Shaping a nanobody against an alkyl sulfatase C-terminal domain

An arginine on a helix near the end of the target chain marked this site, offering both a positive charge and a long side chain for aromatic rings to rest on. Around it lay a mix of hydrophobic and charged residues. The target was the alkyl sulfatase C-terminal domain-containing protein of a Euryarchaeota archaeon, and the binder was a nanobody. All structures and effects on binding described here came from computational prediction, not from laboratory measurement.

Target sequence: MEIGEELRRTIEKFVGEVNNNERVQKLIRKWSSVVNIWGRDIDEGYILEVQNGKVISVRKAASKDDATVKVIGDTATLIRMFNGKEKIAHLYLDGVIETYGSERDQIVLDAIARLLWS

Starting nanobody: QVQLQESGGGLVQAGGSLRLSCAASGSTSSIYIVGWYRQAPGKLRELVAAIYNDGDTIYADSVKGRFTISRDNAKNTVYLQMNSLKAEDTAVYYCNAYAYEDDGLESYWGQGTQVTVSS

Predicted structure:
Amino acid sequence: MEIGEELRRTIEKFVGEVNNNERVQKLIRKWSSVVNIWGRDIDEGYILEVQNGKVISVRKAASKDDATVKVIGDTATLIRMFNGKEKIAHLYLDGVIETYGSERDQIVLDAIARLLWS
Amino acid sequence: QVQLQESGGGLVQAGGSLRLSCAASGSTSSIYIVGWYRQAPGKLRELVAAIYNDGDTIYADSVKGRFTISRDNAKNTVYLQMNSLKAEDTAVYYCNAYAYEDDGLESYWGQGTQVTVSS
């Protein structure tokens, strides 16, 4: 299996968990955003479109800049992170990944992950 | 709603120490994360350290090994112990909390406390 396909499947699983977790849904019900999850080693990524707390679509990103809210890293790292094996804030502060967006968007993404795998 | 009050700032010589306190009041049981940010004149506000409700901590690289964030749940207070202070640590330090509200995460800020490190 190509690592890009593994990233896609990981993201789709994460989206399902977000959309079906009652605690996460309560947390983000007023949050709307477009988030690019970009594997810099393979130049591939996926756009999550979030409307009022629901991820309504997942599509292949046209580029790393296809959204202003971004999580950029090596694809293997992103796969581990979106499977709950790594914490976003630690990876960001250690310089392993790059995150872009408002402080609120970054905190919301971190909070989602922590609620899912707490 | 949450109210945050910082204290413990002041003037200190390089190499010295200070402890900042952030006392939280109001609906404090829903706090997810408490962070210390700092802003020097003409600079962007930056994260210094944060502590999550589960006790996990994070630190900016510039303060690792010198600063320690901790929490006293009985006092609803978060501390920032700042050791080996440098002139570059001079800034206004702000306490920030995000709390789980009925309408999602809400952000709360204190008024700030000045830290000045002299050579």

Numbering runs sequentially along each chain and follows no antibody scheme. At the start, that arginine, target Arg114, met Tyr32 from the nanobody's first binding loop (CDR1) and Tyr52 and Asp56 from its second (CDR2). The third loop (CDR3) reached across target Leu27, Ile107 and Val108. Every replacement was made in the nanobody, on the running best.

1. Asp102Phe+Gly104Glu altered CDR3, where Asp102 made a backbone hydrogen bond with target Arg29 and Gly104 grazed target Lys26 and Leu27. Relative to the running best, the pair made the predicted interaction neither stronger nor weaker, and the starting design stayed. Phe102 made a backbone hydrogen bond with target Lys30, and Glu104 formed a salt bridge with target Arg104. Salt bridges to target Glu103 and Lys30 disappeared elsewhere, perhaps cancelling the gain.

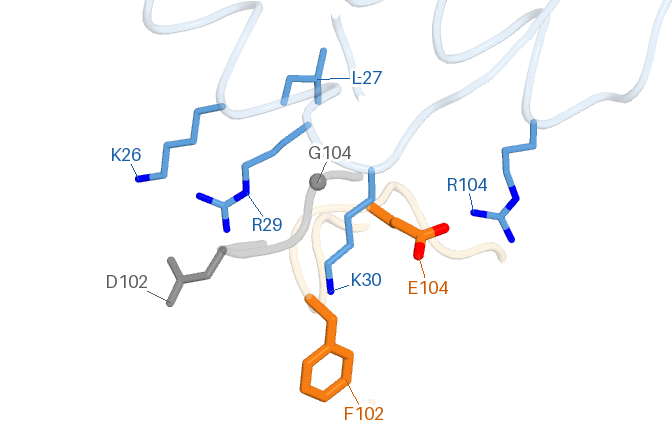
Asp102Phe+Gly104Glu near target Lys26, Leu27, Arg29, Lys30 and Arg104, with old side chains gray, new ones orange and target residues blue. These views use one predicted model apiece and draw its polar contacts as dashes; the text follows the consensus of the predictions, so the two can differ.

2. Asp54Ser removed a CDR2 carboxylate that brushed target Arg114. Its computed effect was to lower affinity, so it was dropped. Ser54 had no lasting contact, and binder Asp56 stopped resting on target His90, although binder Tyr98 gained a hydrogen bond to the backbone of target Arg104. A negative charge near the arginine probably helped even without close contact.

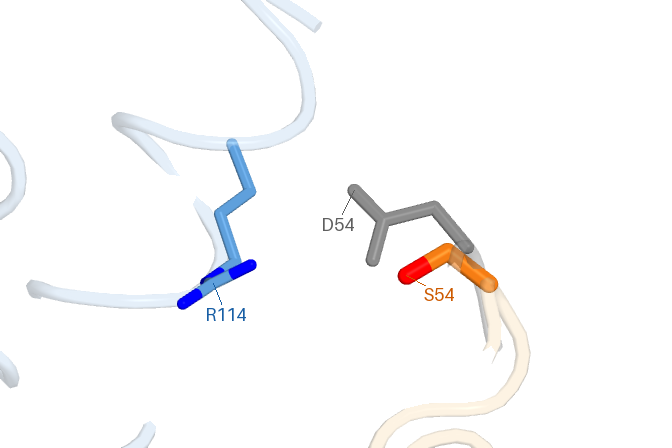
Asp54Ser beside target Arg114.

3. Ile33Val+Asp54Asn+Tyr98Phe changed all three loops. Ile33 had skimmed target Ile107, Tyr98 had leaned on it, and Asp54 had brushed target Arg114. The combination appeared highly detrimental to predicted binding and was discarded. Val33 lay against target Ile107 and Phe98 against target Glu103, Arg104 and Ile107, but CDR2 loosened: Asn54 found no steady partner, Asp56 lost target His90, and Ile58 lost target Ala89. Neutralizing position 54 may again have contributed, though its share could not be separated.

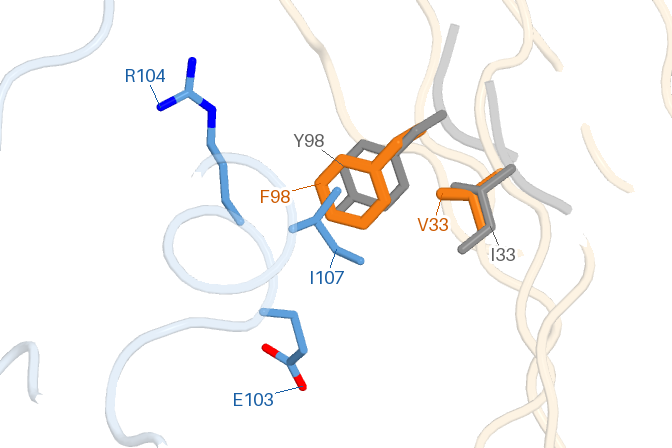
Ile33Val+Tyr98Phe with target Glu103, Arg104 and Ile107.

4. Tyr98Trp+Ser107Glu enlarged the CDR3 ring resting on target Ile107 and put a charge on a position with no steady contact. Relative to the running best, it made the modelled interaction stronger, and both replacements were kept. Trp98 covered target Glu103, Arg104 and Ile107. Binder Tyr32 and Leu105 also closed onto that isoleucine, and binder Asp54 gained a salt bridge with target Arg114. Better hydrophobic burial plausibly outweighed the repulsion between the new Glu107 and target Glu103, but neither replacement was tested alone.

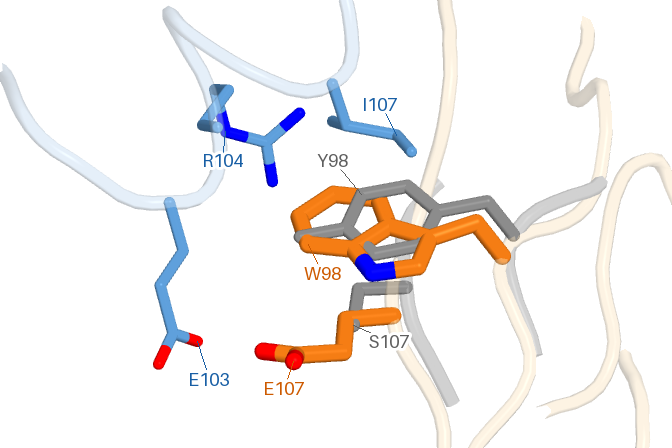
Tyr98Trp+Ser107Glu with target Glu103, Arg104 and Ile107.

5. Tyr52Phe+Asp103Glu removed a hydroxyl and lengthened an acid. Tyr52 had hydrogen-bonded to target Asp110 and lain against it and target Arg114, while Asp103 had paired with target Lys30. The mutant left computed affinity about unchanged and was not kept. Phe52 touched target Ala89 and Arg114, and the longer acid preserved the salt bridge. Binder Tyr32, already bonded to target Asp110, gained a hydrogen bond to target Arg114, which may have compensated.

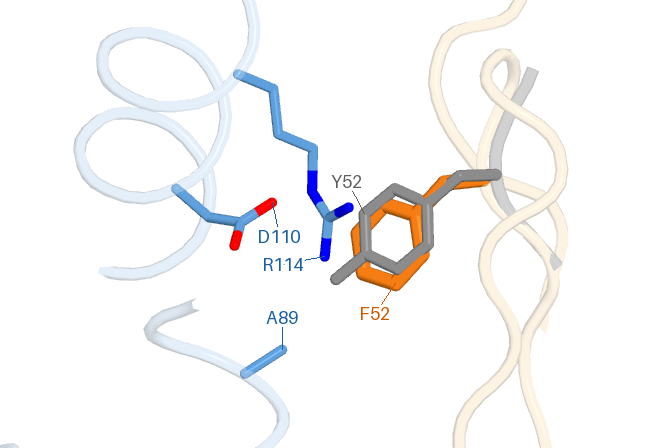
Tyr52Phe among target Ala89, Asp110 and Arg114.

6. Ser29Asp added a charge at a CDR1 position without a regular target partner. It appeared inconsequential for predicted binding and was set aside. Asp29 found no partner either, which probably explained the indifference.

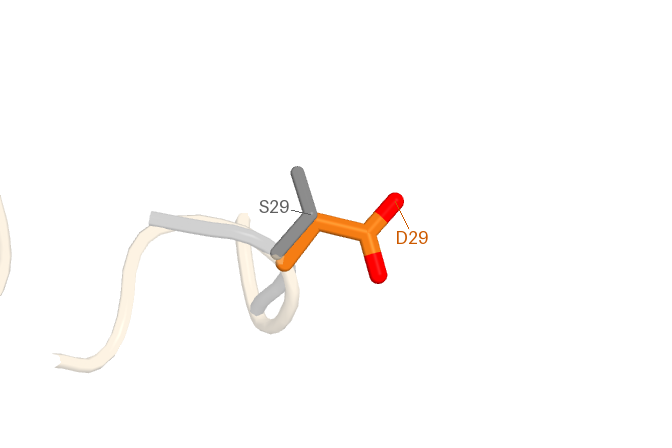
Ser29Asp, with no target residue near enough to draw.

7. Tyr32Arg+Asp56Ser changed CDR1 and CDR2. Tyr32 had covered target Ile107, Ala111 and Arg114 and hydrogen-bonded to target Asp110. Asp56 had formed salt bridges with target Lys87 and Arg114 and a hydrogen bond with target His90. Relative to the running best, the pair made the predicted interaction far weaker and was rejected. The mutant could not be placed reliably on the target, so its contacts were unknown. Adding a positive charge while removing a negative one beside target Arg114 was a likely cause.

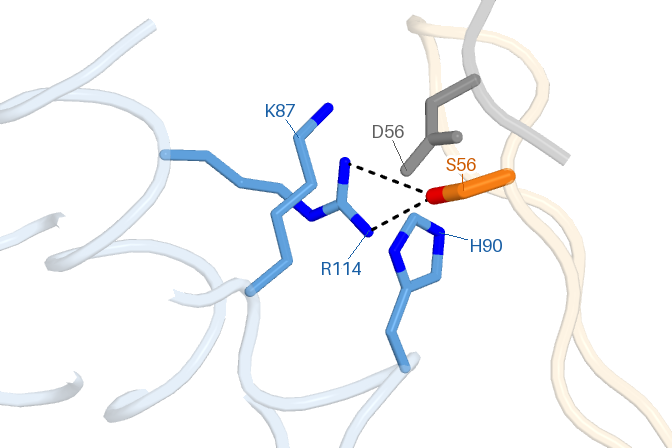
Asp56Ser with target Lys87, His90 and Arg114.

8. Tyr100Ile+Asp102Tyr+Gly104Ser reworked CDR3. Tyr100 had rested on target Leu27, Gly104 had grazed it, and Asp102 had made a backbone hydrogen bond with target Arg29. Together they kept expected affinity about level, and the running best stood. Ile100 still lay on the leucine, Ser104 still grazed it, and Tyr102 met target Lys26. This stretch seemed tolerant, with another hydrophobic side chain able to serve at position 100.

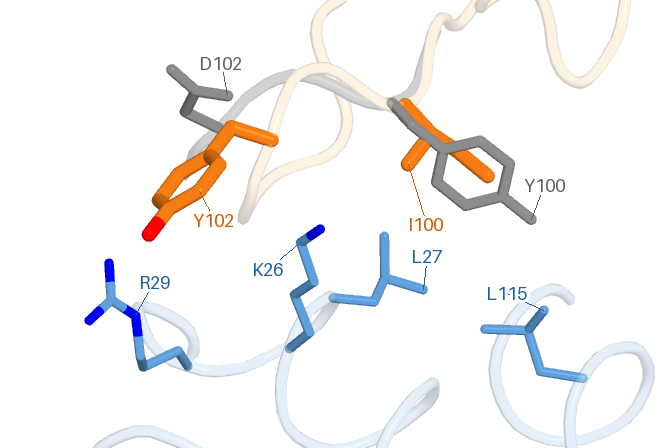
Tyr100Ile+Asp102Tyr near target Lys26, Leu27, Arg29 and Leu115.

9. Tyr52Lys+Asp102Val replaced the ring against target Asp110 and Arg114, and the residue with a backbone bond to target Arg29. The pair appeared severely detrimental to modelled binding and was dropped. No dependable arrangement of the complex emerged. Since position 102 had accepted other side chains, suspicion fell on Lys52, which would put a flexible positive group beside the target's arginine.

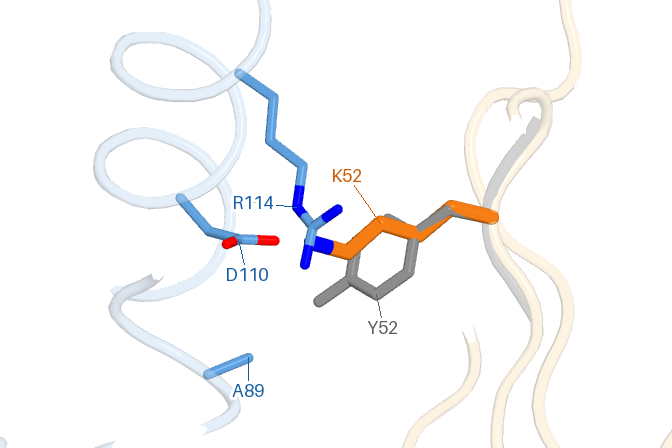
Tyr52Lys, overlaid on the earlier design's pose, with target Ala89, Asp110 and Arg114.

10. Ser29Asp+Ser30Asp+Tyr32Phe altered CDR1. Neither serine had a steady contact, whereas Tyr32 covered target Ile107, Ala111 and Arg114 and bonded to target Asp110. Relative to the running best, the mutant made the computed interaction stronger, and all three replacements were carried forward. Phe32 kept the packing without the hydrogen bond, and the new aspartates stayed free. Binder Ile33 settled onto target Ile107, while binder Asp56 lost its salt bridge with target Lys87. A less polar ring may have suited this patch, or the added negative charge may have attracted the site's basic residues from a distance. Only Ser29Asp had been tried alone, with no evident effect.

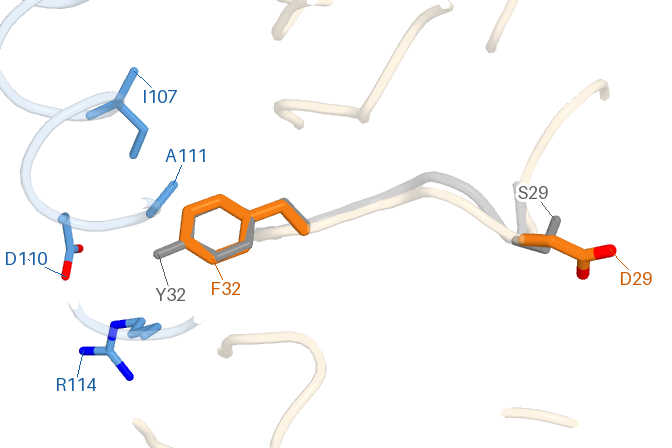
Ser29Asp+Tyr32Phe with target Ile107, Asp110, Ala111 and Arg114.

11. Ile33Asn+Tyr59Ala replaced a CDR1 residue lying on target Ile107 and a CDR2 ring that skimmed target Leu93. The result was roughly unchanged predicted affinity, and neither was retained. Asn33 only brushed the isoleucine, and Ala59 still skimmed the leucine. Both positions were probably peripheral.

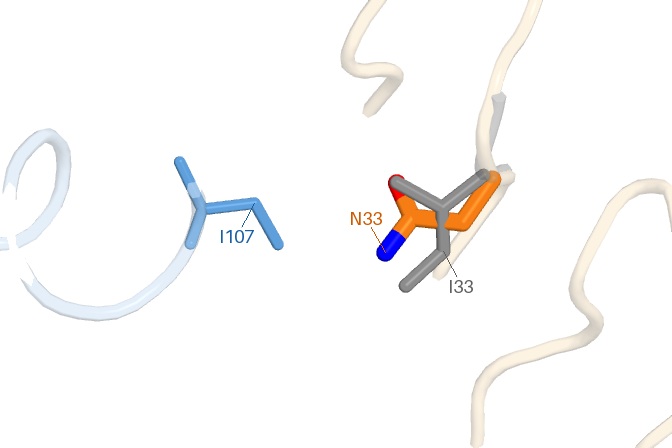
Ile33Asn beside target Ile107.

12. Tyr52Leu+Glu106Gln exchanged the ring against target Asp110 and Arg114 and neutralized a CDR3 acid paired with target Arg104. It appeared strongly detrimental to computed binding and was discarded. The mutant's position on the target was too uncertain to yield contacts. Leucine lacks tyrosine's flat face and hydroxyl, and glutamine cannot form a salt bridge, so either loss could have mattered.

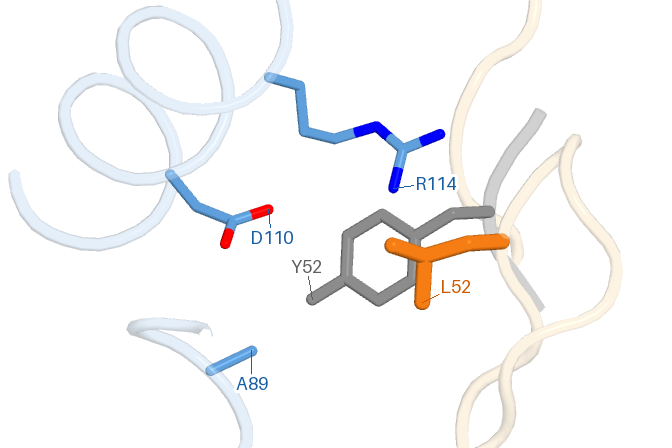
Tyr52Leu with target Ala89, Asp110 and Arg114.

13. Leu105Lys changed a CDR3 residue nestled among target Leu27, Ile107 and Val108, with a backbone hydrogen bond to target Arg104. Relative to the running best, it made the predicted interaction much weaker and was rejected. Lys105 held no steady contact, and the interface shifted: binder Phe32 left target Arg114 and reached target Leu27, while binder Asp102 paired with target Arg29. The likely reason was the cost of burying a charge among hydrophobic side chains.

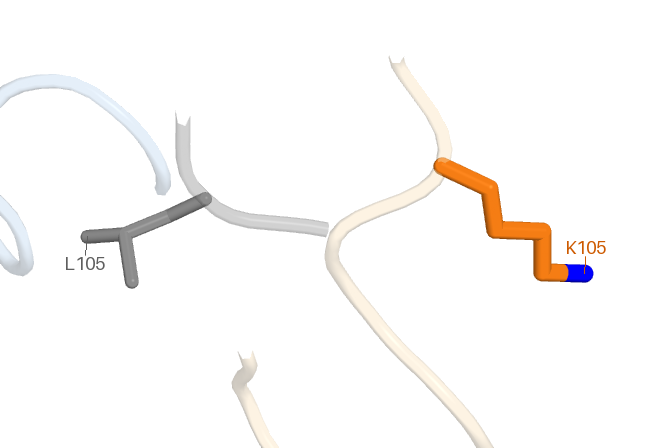
Leu105Lys, with the old binder overlaid on the new pose and no target residue near enough to draw.

14. Tyr59Trp enlarged the CDR2 ring that skimmed target Leu93. It left modelled affinity essentially where it was and was not adopted. Trp59 touched the leucine just as lightly, although binder Asp56 regained its salt bridge with target Lys87. With alanine also tolerated here, side-chain size seemed to matter little.

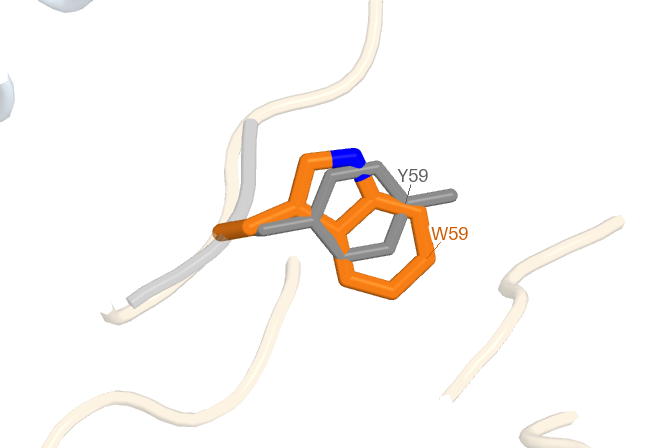
Tyr59Trp, with no target residue close enough to show.

15. Asp103Ser removed the CDR3 acid that lay against target Lys30 and formed a salt bridge with it. It appeared inconsequential for expected binding, and the aspartate stayed. Ser103 only grazed the lysine. Exposed salt bridges often contribute little because water competes for both charges, and that may have applied here.

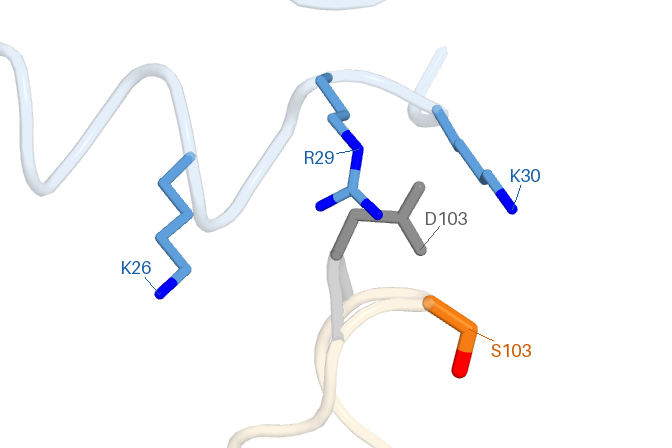
Asp103Ser near target Lys26, Arg29 and Lys30.

16. Tyr100Phe took the hydroxyl off the CDR3 ring resting on target Leu27. Relative to the running best, it made the predicted interaction stronger and was kept. Phe100 held that contact and added target Leu115. A nonpolar ring probably fitted the two leucines best, since tyrosine carried a polar tip and the isoleucine of mutant 8 had engaged only target Leu27.

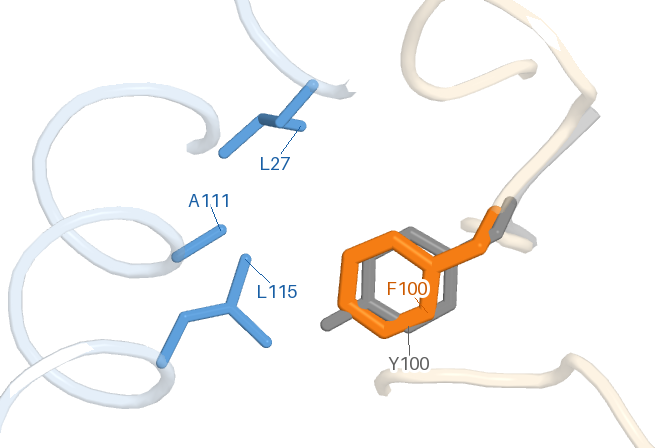
Tyr100Phe with target Leu27, Ala111 and Leu115.

17. Tyr52Phe+Asp56Asn+Gly104His changed CDR2 and CDR3. Tyr52 had engaged target Asp110 and Arg114, Asp56 had engaged target Lys87, His90 and Arg114, and Gly104 had grazed target Lys26 and Leu27. The combination lowered computed affinity sharply and was dropped. No trustworthy complex was obtained. Phe52 had been tolerated in mutant 5, but binder Tyr32 could then still bond to target Asp110, and now both hydroxyls were gone. The lost charge at position 56 or the added bulk at 104 could also have been responsible.

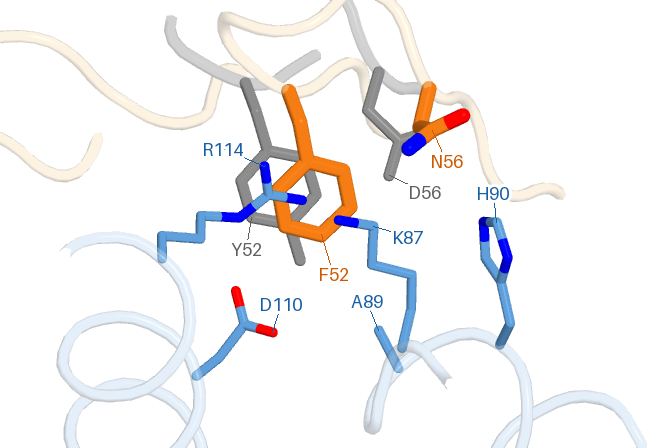
Tyr52Phe+Asp56Asn with target Lys87, Ala89, His90, Asp110 and Arg114.

The best design overall was mutant 16, carrying Ser29Asp+Ser30Asp+Tyr32Phe+Tyr98Trp+Tyr100Phe+Ser107Glu. It was predicted to bind far better than the starting nanobody, with a confidently modelled interface.

Final sequence: QVQLQESGGGLVQAGGSLRLSCAASGSTDDIFIVGWYRQAPGKLRELVAAIYNDGDTIYADSVKGRFTISRDNAKNTVYLQMNSLKAEDTAVYYCNAWAFEDDGLEEYWGQGTQVTVSS

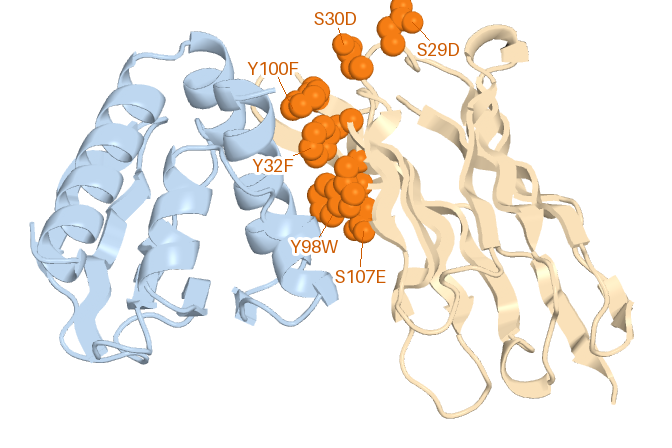
The whole final complex, with the target pale blue, the binder pale orange and side chains that differ from the start as orange spheres.

The predictions favored a binder that covered target Leu27, Ile107, Val108, Ala111 and Leu115 with hydrophobic side chains, here Phe32, Trp98, Phe100 and Leu105. Single replacements supported the last two, whereas Phe32 and Trp98 arrived alongside other changes. Around target Arg114, the predictions favored acids at binder positions 54 and 56 and an aromatic ring at 52, most safely a tyrosine able to bond to target Asp110. Of those three positions, only 54 was tested alone.

Binder positions 29, 59, 102 and 103 accepted varied side chains with little predicted change. The things to avoid were a lysine in the hydrophobic seat at 105, loss of the CDR2 acids and, judging from combined replacements, a non-aromatic residue at 52 or a positive charge at 32 or 52, next to the target's arginine.